# A minibinder interface with Asp f 15

The target was the Aspergillus allergen Asp f 15.

Target sequence: MKFTAVLSLLPLLLTSSLAAPVEVEIEERAAAAASTVSWDAKFDVAGSSMTTVACSDGTNGLMTKGYSTFGSLPSFPRIGGAPTIPGWNSPQCGACYSLEYNGRSIYITAIDAAPGGFNIGMTAMNTLTNGQAEALGRLKDIRFGFMRCVNADLNE

Starting binder: SIDDLSPEQRALFEEDLSEMKAMMAYFINEAKQGNAEEQAEEMKKYLEDEPEILEEEYGVTPEEYEEIVAAILASI

In silico complex, binder last:
Amino acid sequence: MKFTAVLSLLPLLLTSSLAAPVEVEIEERAAAAASTVSWDAKFDVAGSSMTTVACSDGTNGLMTKGYSTFGSLPSFPRIGGAPTIPGWNSPQCGACYSLEYNGRSIYITAIDAAPGGFNIGMTAMNTLTNGQAEALGRLKDIRFGFMRCVNADLNE
Amino acid sequence: SIDDLSPEQRALFEEDLSEMKAMMAYFINEAKQGNAEEQAEEMKKYLEDEPEILEEEYGVTPEEYEEIVAAILASI
Repeated sequence: MKFTAVLSLLPLLLTSSLAAPVEVEIEERAAAAASTVSWDAKFDVAGSSMTTVACSDGTNGLMTKGYSTFGSLPSFPRIGGAPTIPGWNSPQCGACYSLEYNGRSIYITAIDAAPGGFNIGMTAMNTLTNGQAEALGRLKDIRFGFMRCVNADLNE
Repeated sequence: SIDDLSPEQRALFEEDLSEMKAMMAYFINEAKQGNAEEQAEEMKKYLEDEPEILEEEYGVTPEEYEEIVAAILASI
């Protein structure tokens, strides 16, 4: 689908005549979409090999950037799978996200594919839920967005 | 114009395009799973401010923006 129906609702050419009436309600980029988040304690295991996740090797993989274990990432244990990563060697490997739930936010680094929603460690989920990871399980109404990683590289 | 970006700005710009593509692909995939009208509206809201942001941060012209969006859609 090419979104032709959406364009028909937007009289595209009327806005090109003058930029002055740009009273656009600006949406923050960081809260771009809804998703779910679940937890898996494997992401808390520092010794786990990066070979076990989609962002293992390849041009975009984390091993290629020098990170062979989960614990070698500066953001560990705030790591997990993201639904924006369809599989191995995705350009989104190593991307950083804010996840928001009930007024709380957490930052994570994506290392794996996670169809259907984010999948993060129990430690990260407890930070997001104020200690309620086991009690709540999967959260079904979180907001997420991309953010710059804390620095220009993954060493922080 | 994107032709004028410094190497540092170009790296940040390319990261932003990769994120934009990932979000557009996310919305399209969610639409295929159901509730296509809702996901089309979410995508429209996400993209609503992108031309202004990219123009302010990187000097992306309206013509460059349209080419970027078209290239992303063709690649999804």

Nothing was measured in the laboratory: all structures and effects on binding were computed predictions.

## Helix 1 and its surroundings

The first round tested E15W in binder helix 1, where the glutamate formed a salt bridge with target R148. The likely result, in short, was much worse binding. The variant could not be placed reliably on the target, perhaps because a bulky, neutral ring could not replace the charge pairing.

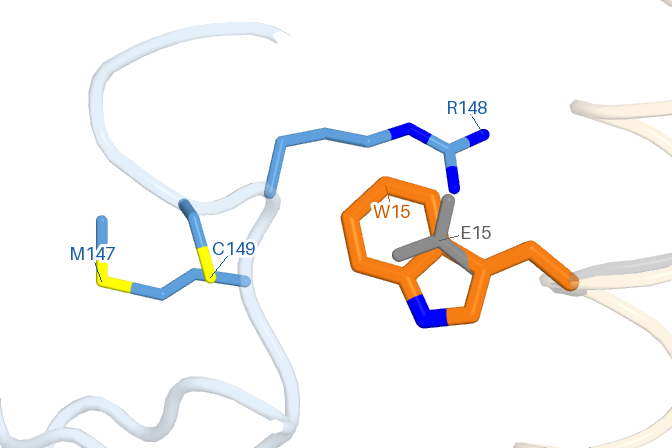
E15W on the earlier pose near target R148, with the old side chain gray, the new one orange and target residues blue. Dashes in these pictures mark polar contacts in a single prediction; the text follows the consensus of the predictions, so the two can differ.

Y26R replaced a helix 1 tyrosine that lay against target A33, P83 and F144 and hydrogen-bonded to the backbone of A34. It likely made the binder far looser than the working design. No dependable pose emerged, and a flexible, charged arginine probably suited this largely nonpolar patch poorly.

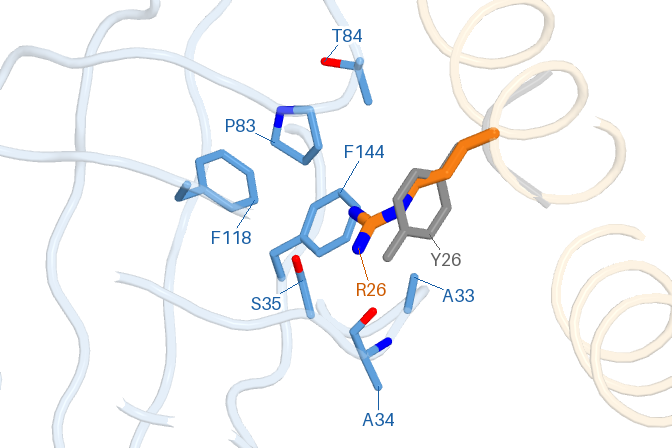
Y26R on the earlier pose, near target A33, A34, P83 and F144.

L73E altered a helix 3 leucine with no persistent target contact. In the prediction, it appeared to impair binding. The pose became uncertain, which the contacts did not explain; the added charge may have disturbed the binder's own packing.

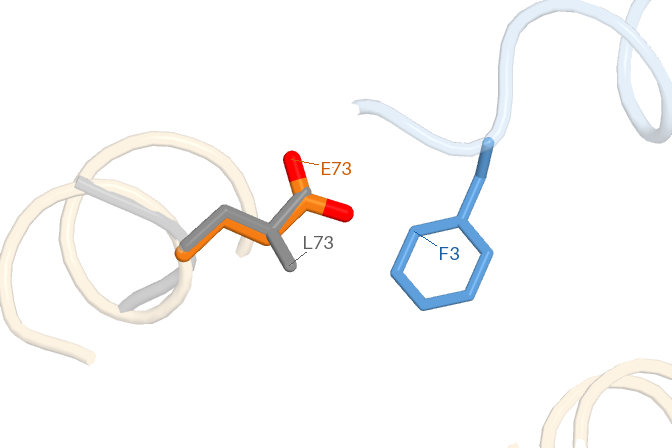
L73E on the earlier pose, with target F3.

The next round combined E15R, E19D, Y26W and E50F. The original residues had met target R148, F146, the F144 patch and R29, respectively. With these substitutions, the binder was expected to bind far less avidly. Its position was unresolved. Arginine facing R148 could have been repulsive, but no single change could be blamed.

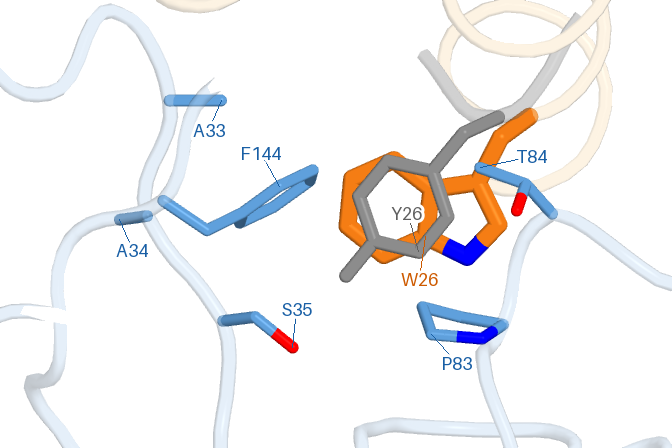
Y26W beside target A33, P83 and F144.

E15Q, K45A, E50D and Y58E followed. Binder E15 and E50 had paired with target R148 and R29, Y58 had grazed R148, and K45 had no regular partner. The set was notable for a large predicted loss of binding. No credible complex resulted; neutralizing one acid and shortening another may have weakened both salt bridges.

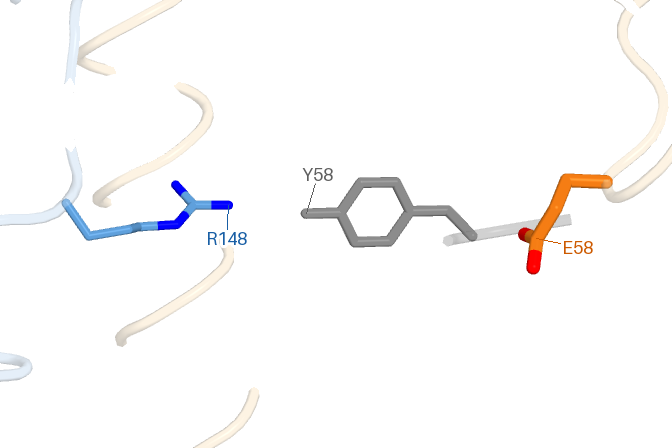
Y58E on the earlier pose, near target R148.

L12D, Y26I, K44Q and D49Y came next. Binder L12 had brushed target R148 and Y26 had covered the F144 patch, while K44 and D49 made no lasting contact. Together, the changes sharply decreased predicted affinity. The pose was again unreliable. Isoleucine lacked tyrosine's ring and hydroxyl, a plausible cause that this combination could not isolate.

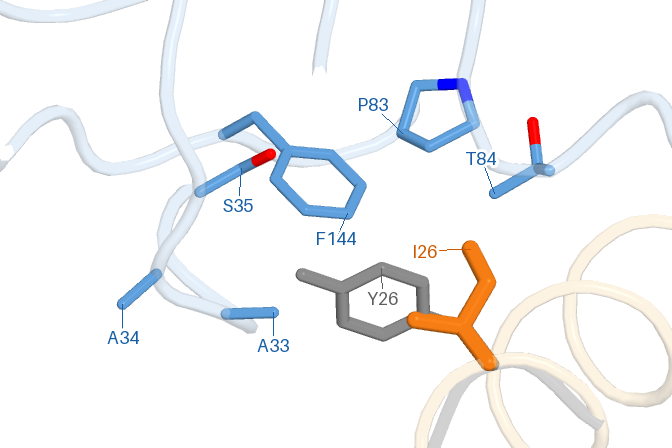
Y26I on the earlier pose, near target A33, A34 and F144.

## The binder's periphery and the face toward target F146

D3N removed a charge from the binder's N-terminal loop, which had no stable contact with the target. The short verdict was likely better binding, and the variant became the working design. The pose shifted, but N3 also stayed clear of the target, so direct contacts did not explain the gain.

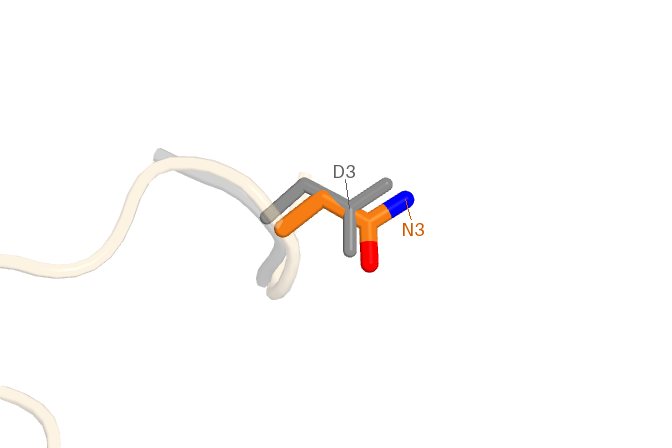
D3N with the old binder laid onto the new pose, and no target residue close enough to draw.

The following round added F13L, E19N, A36P and E41K. Of these binder positions, only E19 had engaged the target, resting on F146 and by then pairing with R148. The set likely made the binder much tighter, and all four substitutions entered the working design. N19 kept the F146 contact without the salt bridge, and the other three still had no steady partner. In the shifted pose, binder D16 gained a salt bridge to target R29, and binder Y58 a hydrogen bond to target R148. Those links may have contributed, although no substitution could be credited alone.

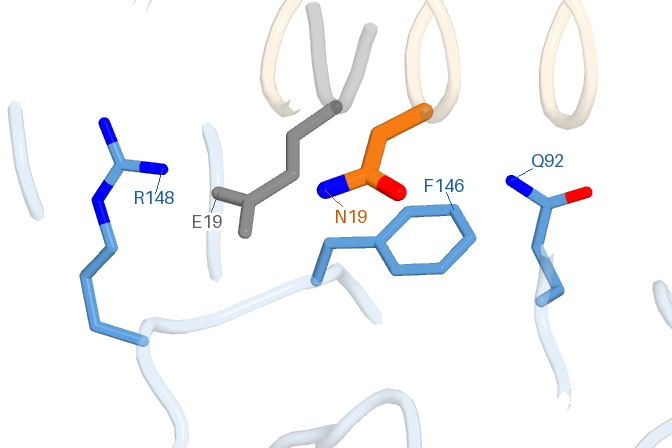
E19N with target Q92, F146 and R148.

E15Q, A22E, F27P and E50Q were then tested together. Binder E15 and E50 had paired with target R148 and R29, A22 had nestled against Q92 and F146, and F27 had touched A33. The combination appeared, in the model, to impair binding severely. No trustworthy pose remained. Lost charge pairs, crowding at position 22 and a proline within helix 1 were all possible causes.

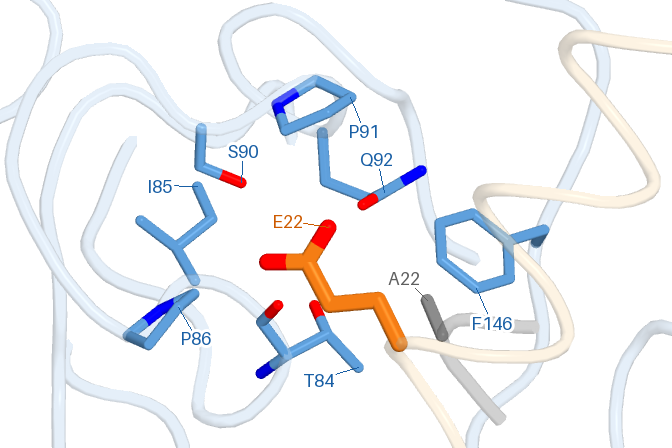
A22E on the earlier pose, near target P91, Q92 and F146.

## Helices 2 and 3 and the target's arginines

E42V replaced the helix 2 glutamate that bridged to target R143. With it, the binder was predicted to bind much less avidly. It adopted a different pose, in which V42 only skimmed target A33, suggesting that the charge pair had helped fix its orientation.

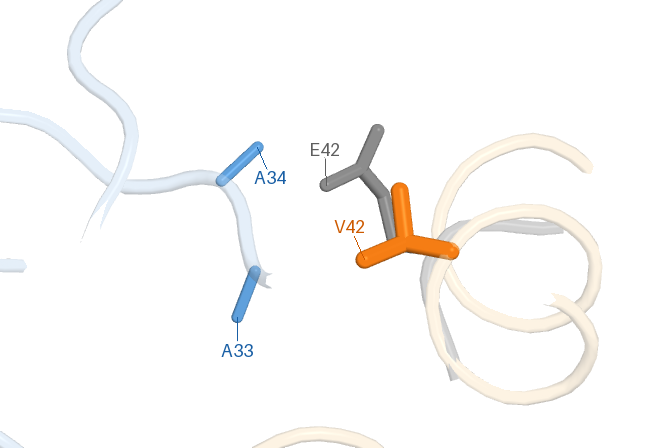
E42V near target A33 and A34, with the old binder laid onto the new pose.

E50M changed another helix 2 acid, the partner of target R29. Of note, it left predicted binding about the same, and the working design was retained. As the pose shifted, binder M50 and Y46 settled against target A31, and binder I53 against target A30. Binder A22, Y26 and Y46 lost contact with target F146, A33 and A32, respectively. New nonpolar packing apparently offset these losses and the missing salt bridge.

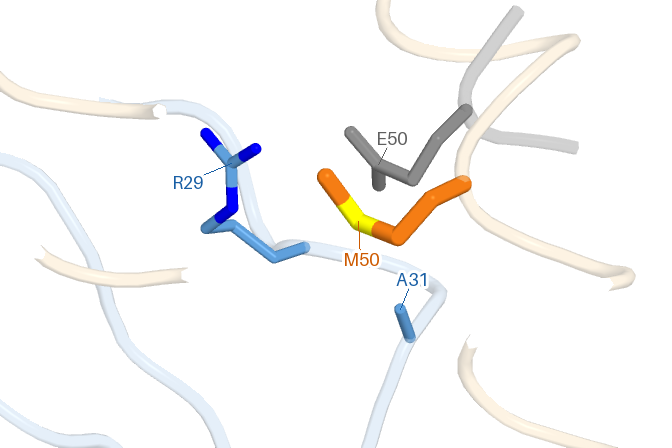
E50M with target R29 and A31.

Y65F removed a hydroxyl from a helix 3 residue that had no consistent target contact. This change greatly decreased computed affinity. F65 stayed off the interface, but the binder moved, pairing its E57 with target R29 and bringing its K45 near target R143. Repulsion between the latter two may have mattered, though the contacts did not show why the binder moved.

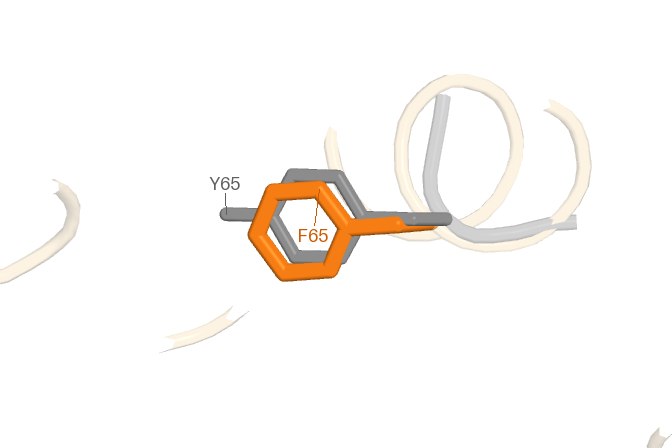
Y65F with the old binder laid onto the new pose, and no target residue within drawing range.

## The target's R148, Q92, R29 and F146 contacts

E15L replaced the binder glutamate that both lay along target R148 and paired with its charge. In brief, much worse binding was likely. No reliable placement was found. As with tryptophan, a nonpolar side chain seemed unable to stand in for the acid.

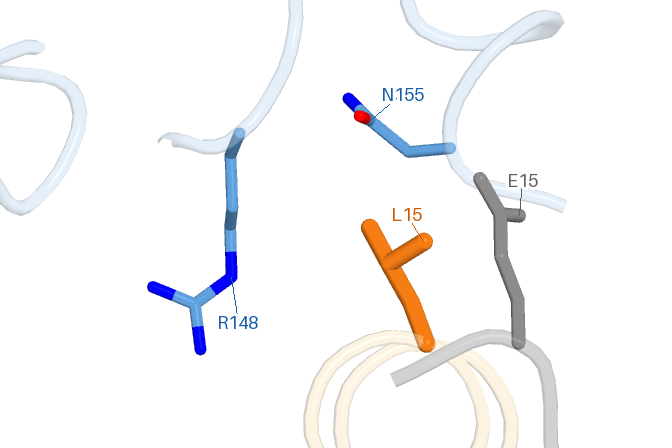
E15L with target R148 and N155.

L12W, S18T, A22T and Y46V formed the next round. Binder L12 had leaned on target R148, S18 had hydrogen-bonded to Q92, A22 had fitted against Q92 and F146, and Y46 had met A32. These substitutions likely left the binder far looser than the working design. The complex was poorly defined. The β-branched threonines and valine may have strained the helices or the fit, but their effects were not separated.

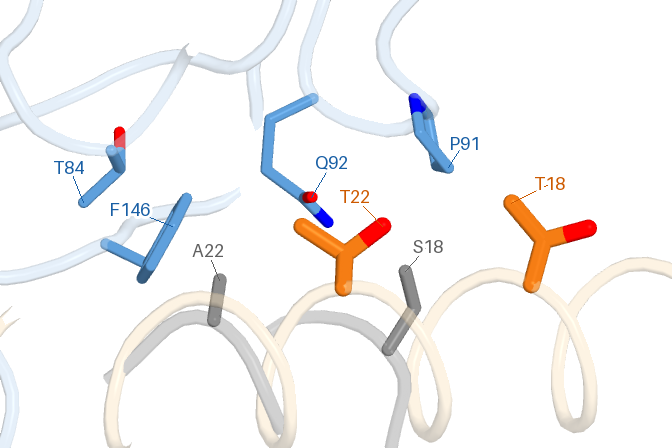
A22T and S18T on the earlier pose, near target Q92 and F146.

E50Y put an aromatic ring in place of the acid paired with target R29. It appeared to weaken modelled binding. Y50 found no steady partner, and the shifted binder lost the contacts of its A22 with target F146 and its Y26 with target A33. Unlike methionine, tyrosine seemingly offered nothing in exchange.

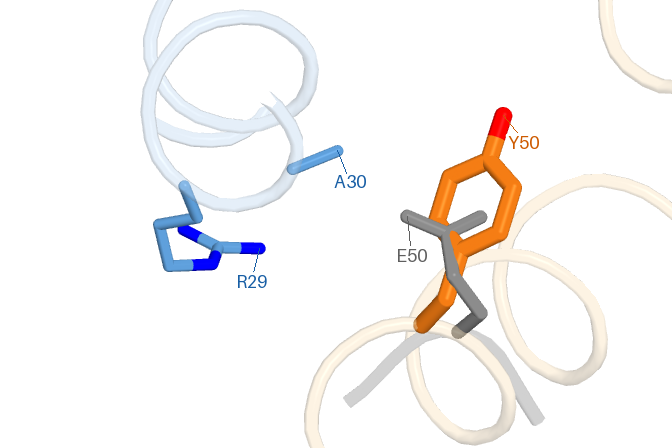
E50Y with target R29 and A30.

E57I altered a helix 2 glutamate without a regular target partner. With this substitution, the binder was expected to bind far less avidly. I57 made no lasting contact either, but the pose shifted, separating binder D16 from target R29 and binder Y26 from target A33. Binder K45 again approached target R143, so the effect was probably indirect.

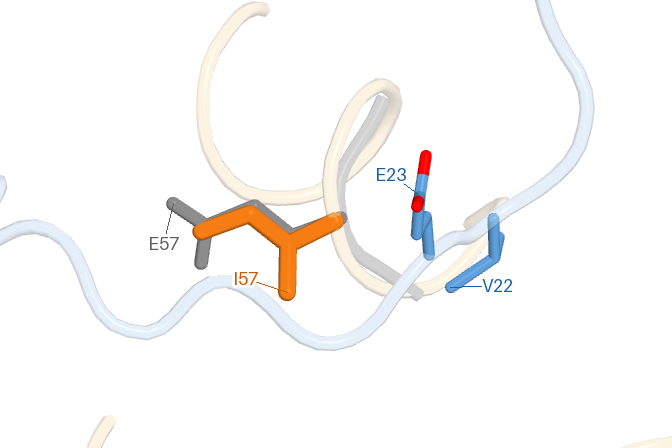
E57I near target V22 and E23, with the old binder laid onto the new pose.

N19Y enlarged the helix 1 residue resting on target F146. It stood out for a steep fall in predicted binding. Y19 reached target A30, Q92, Y97 and F146, but binder A22 and M23 lost F146, and binder E15 switched from target R148 to R29. Despite further new contacts by binder D16 and Y46, the large ring seemed to have levered helix 1 out of its seat.

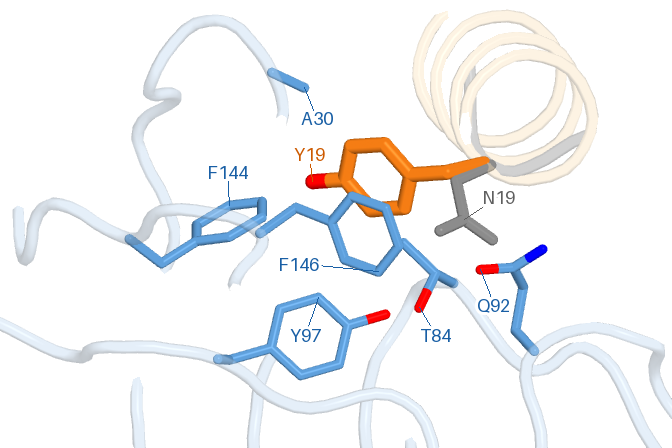
N19Y among target A30, Q92, Y97 and F146, with the old binder laid onto the new pose.

## The interface as a whole

The best design carried D3N, F13L, E19N, A36P and E41K, and was predicted to bind far better than the starting binder, with a confidently modelled interface.

Final binder: SINDLSPEQRALLEEDLSNMKAMMAYFINEAKQGNPEEQAKEMKKYLEDEPEILEEEYGVTPEEYEEIVAAILASI

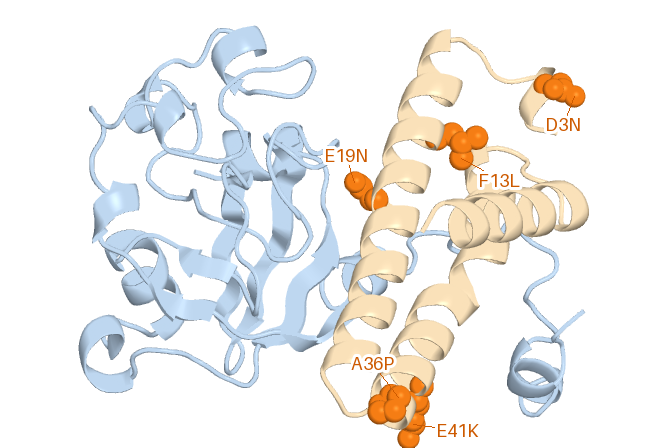
The final complex, with the target pale blue, the binder pale orange and side chains that differ from the start as orange spheres.

The predictions favored a nonpolar center flanked by acids facing the target's arginines. At the center, binder Y26 covered target A33, P83 and F144 and hydrogen-bonded to A34 and S35. Binder N19, A22 and M23 shared target F146, where a compact residue at position 19 fared much better than tyrosine. Binder S18 hydrogen-bonded to target Q92, while binder F27 and Y46 met target A33 and A32. None of S18, A22, M23, F27 or Y46 was tested alone.

Around this center, the predictions favored glutamate at binder position 15 for target R148, supported by binder L12, D16 and Y58, and glutamate at 42 for target R143. Target R29 paired with binder D16 and E50, though methionine served about as well at 50. The predictions disfavored nonpolar residues at 15 or 42, arginine at 26, tyrosine at 19 or 50, and poses that brought binder K45 near target R143. They also favored keeping binder E57, Y65 and L73, even though these had no steady contact with the target.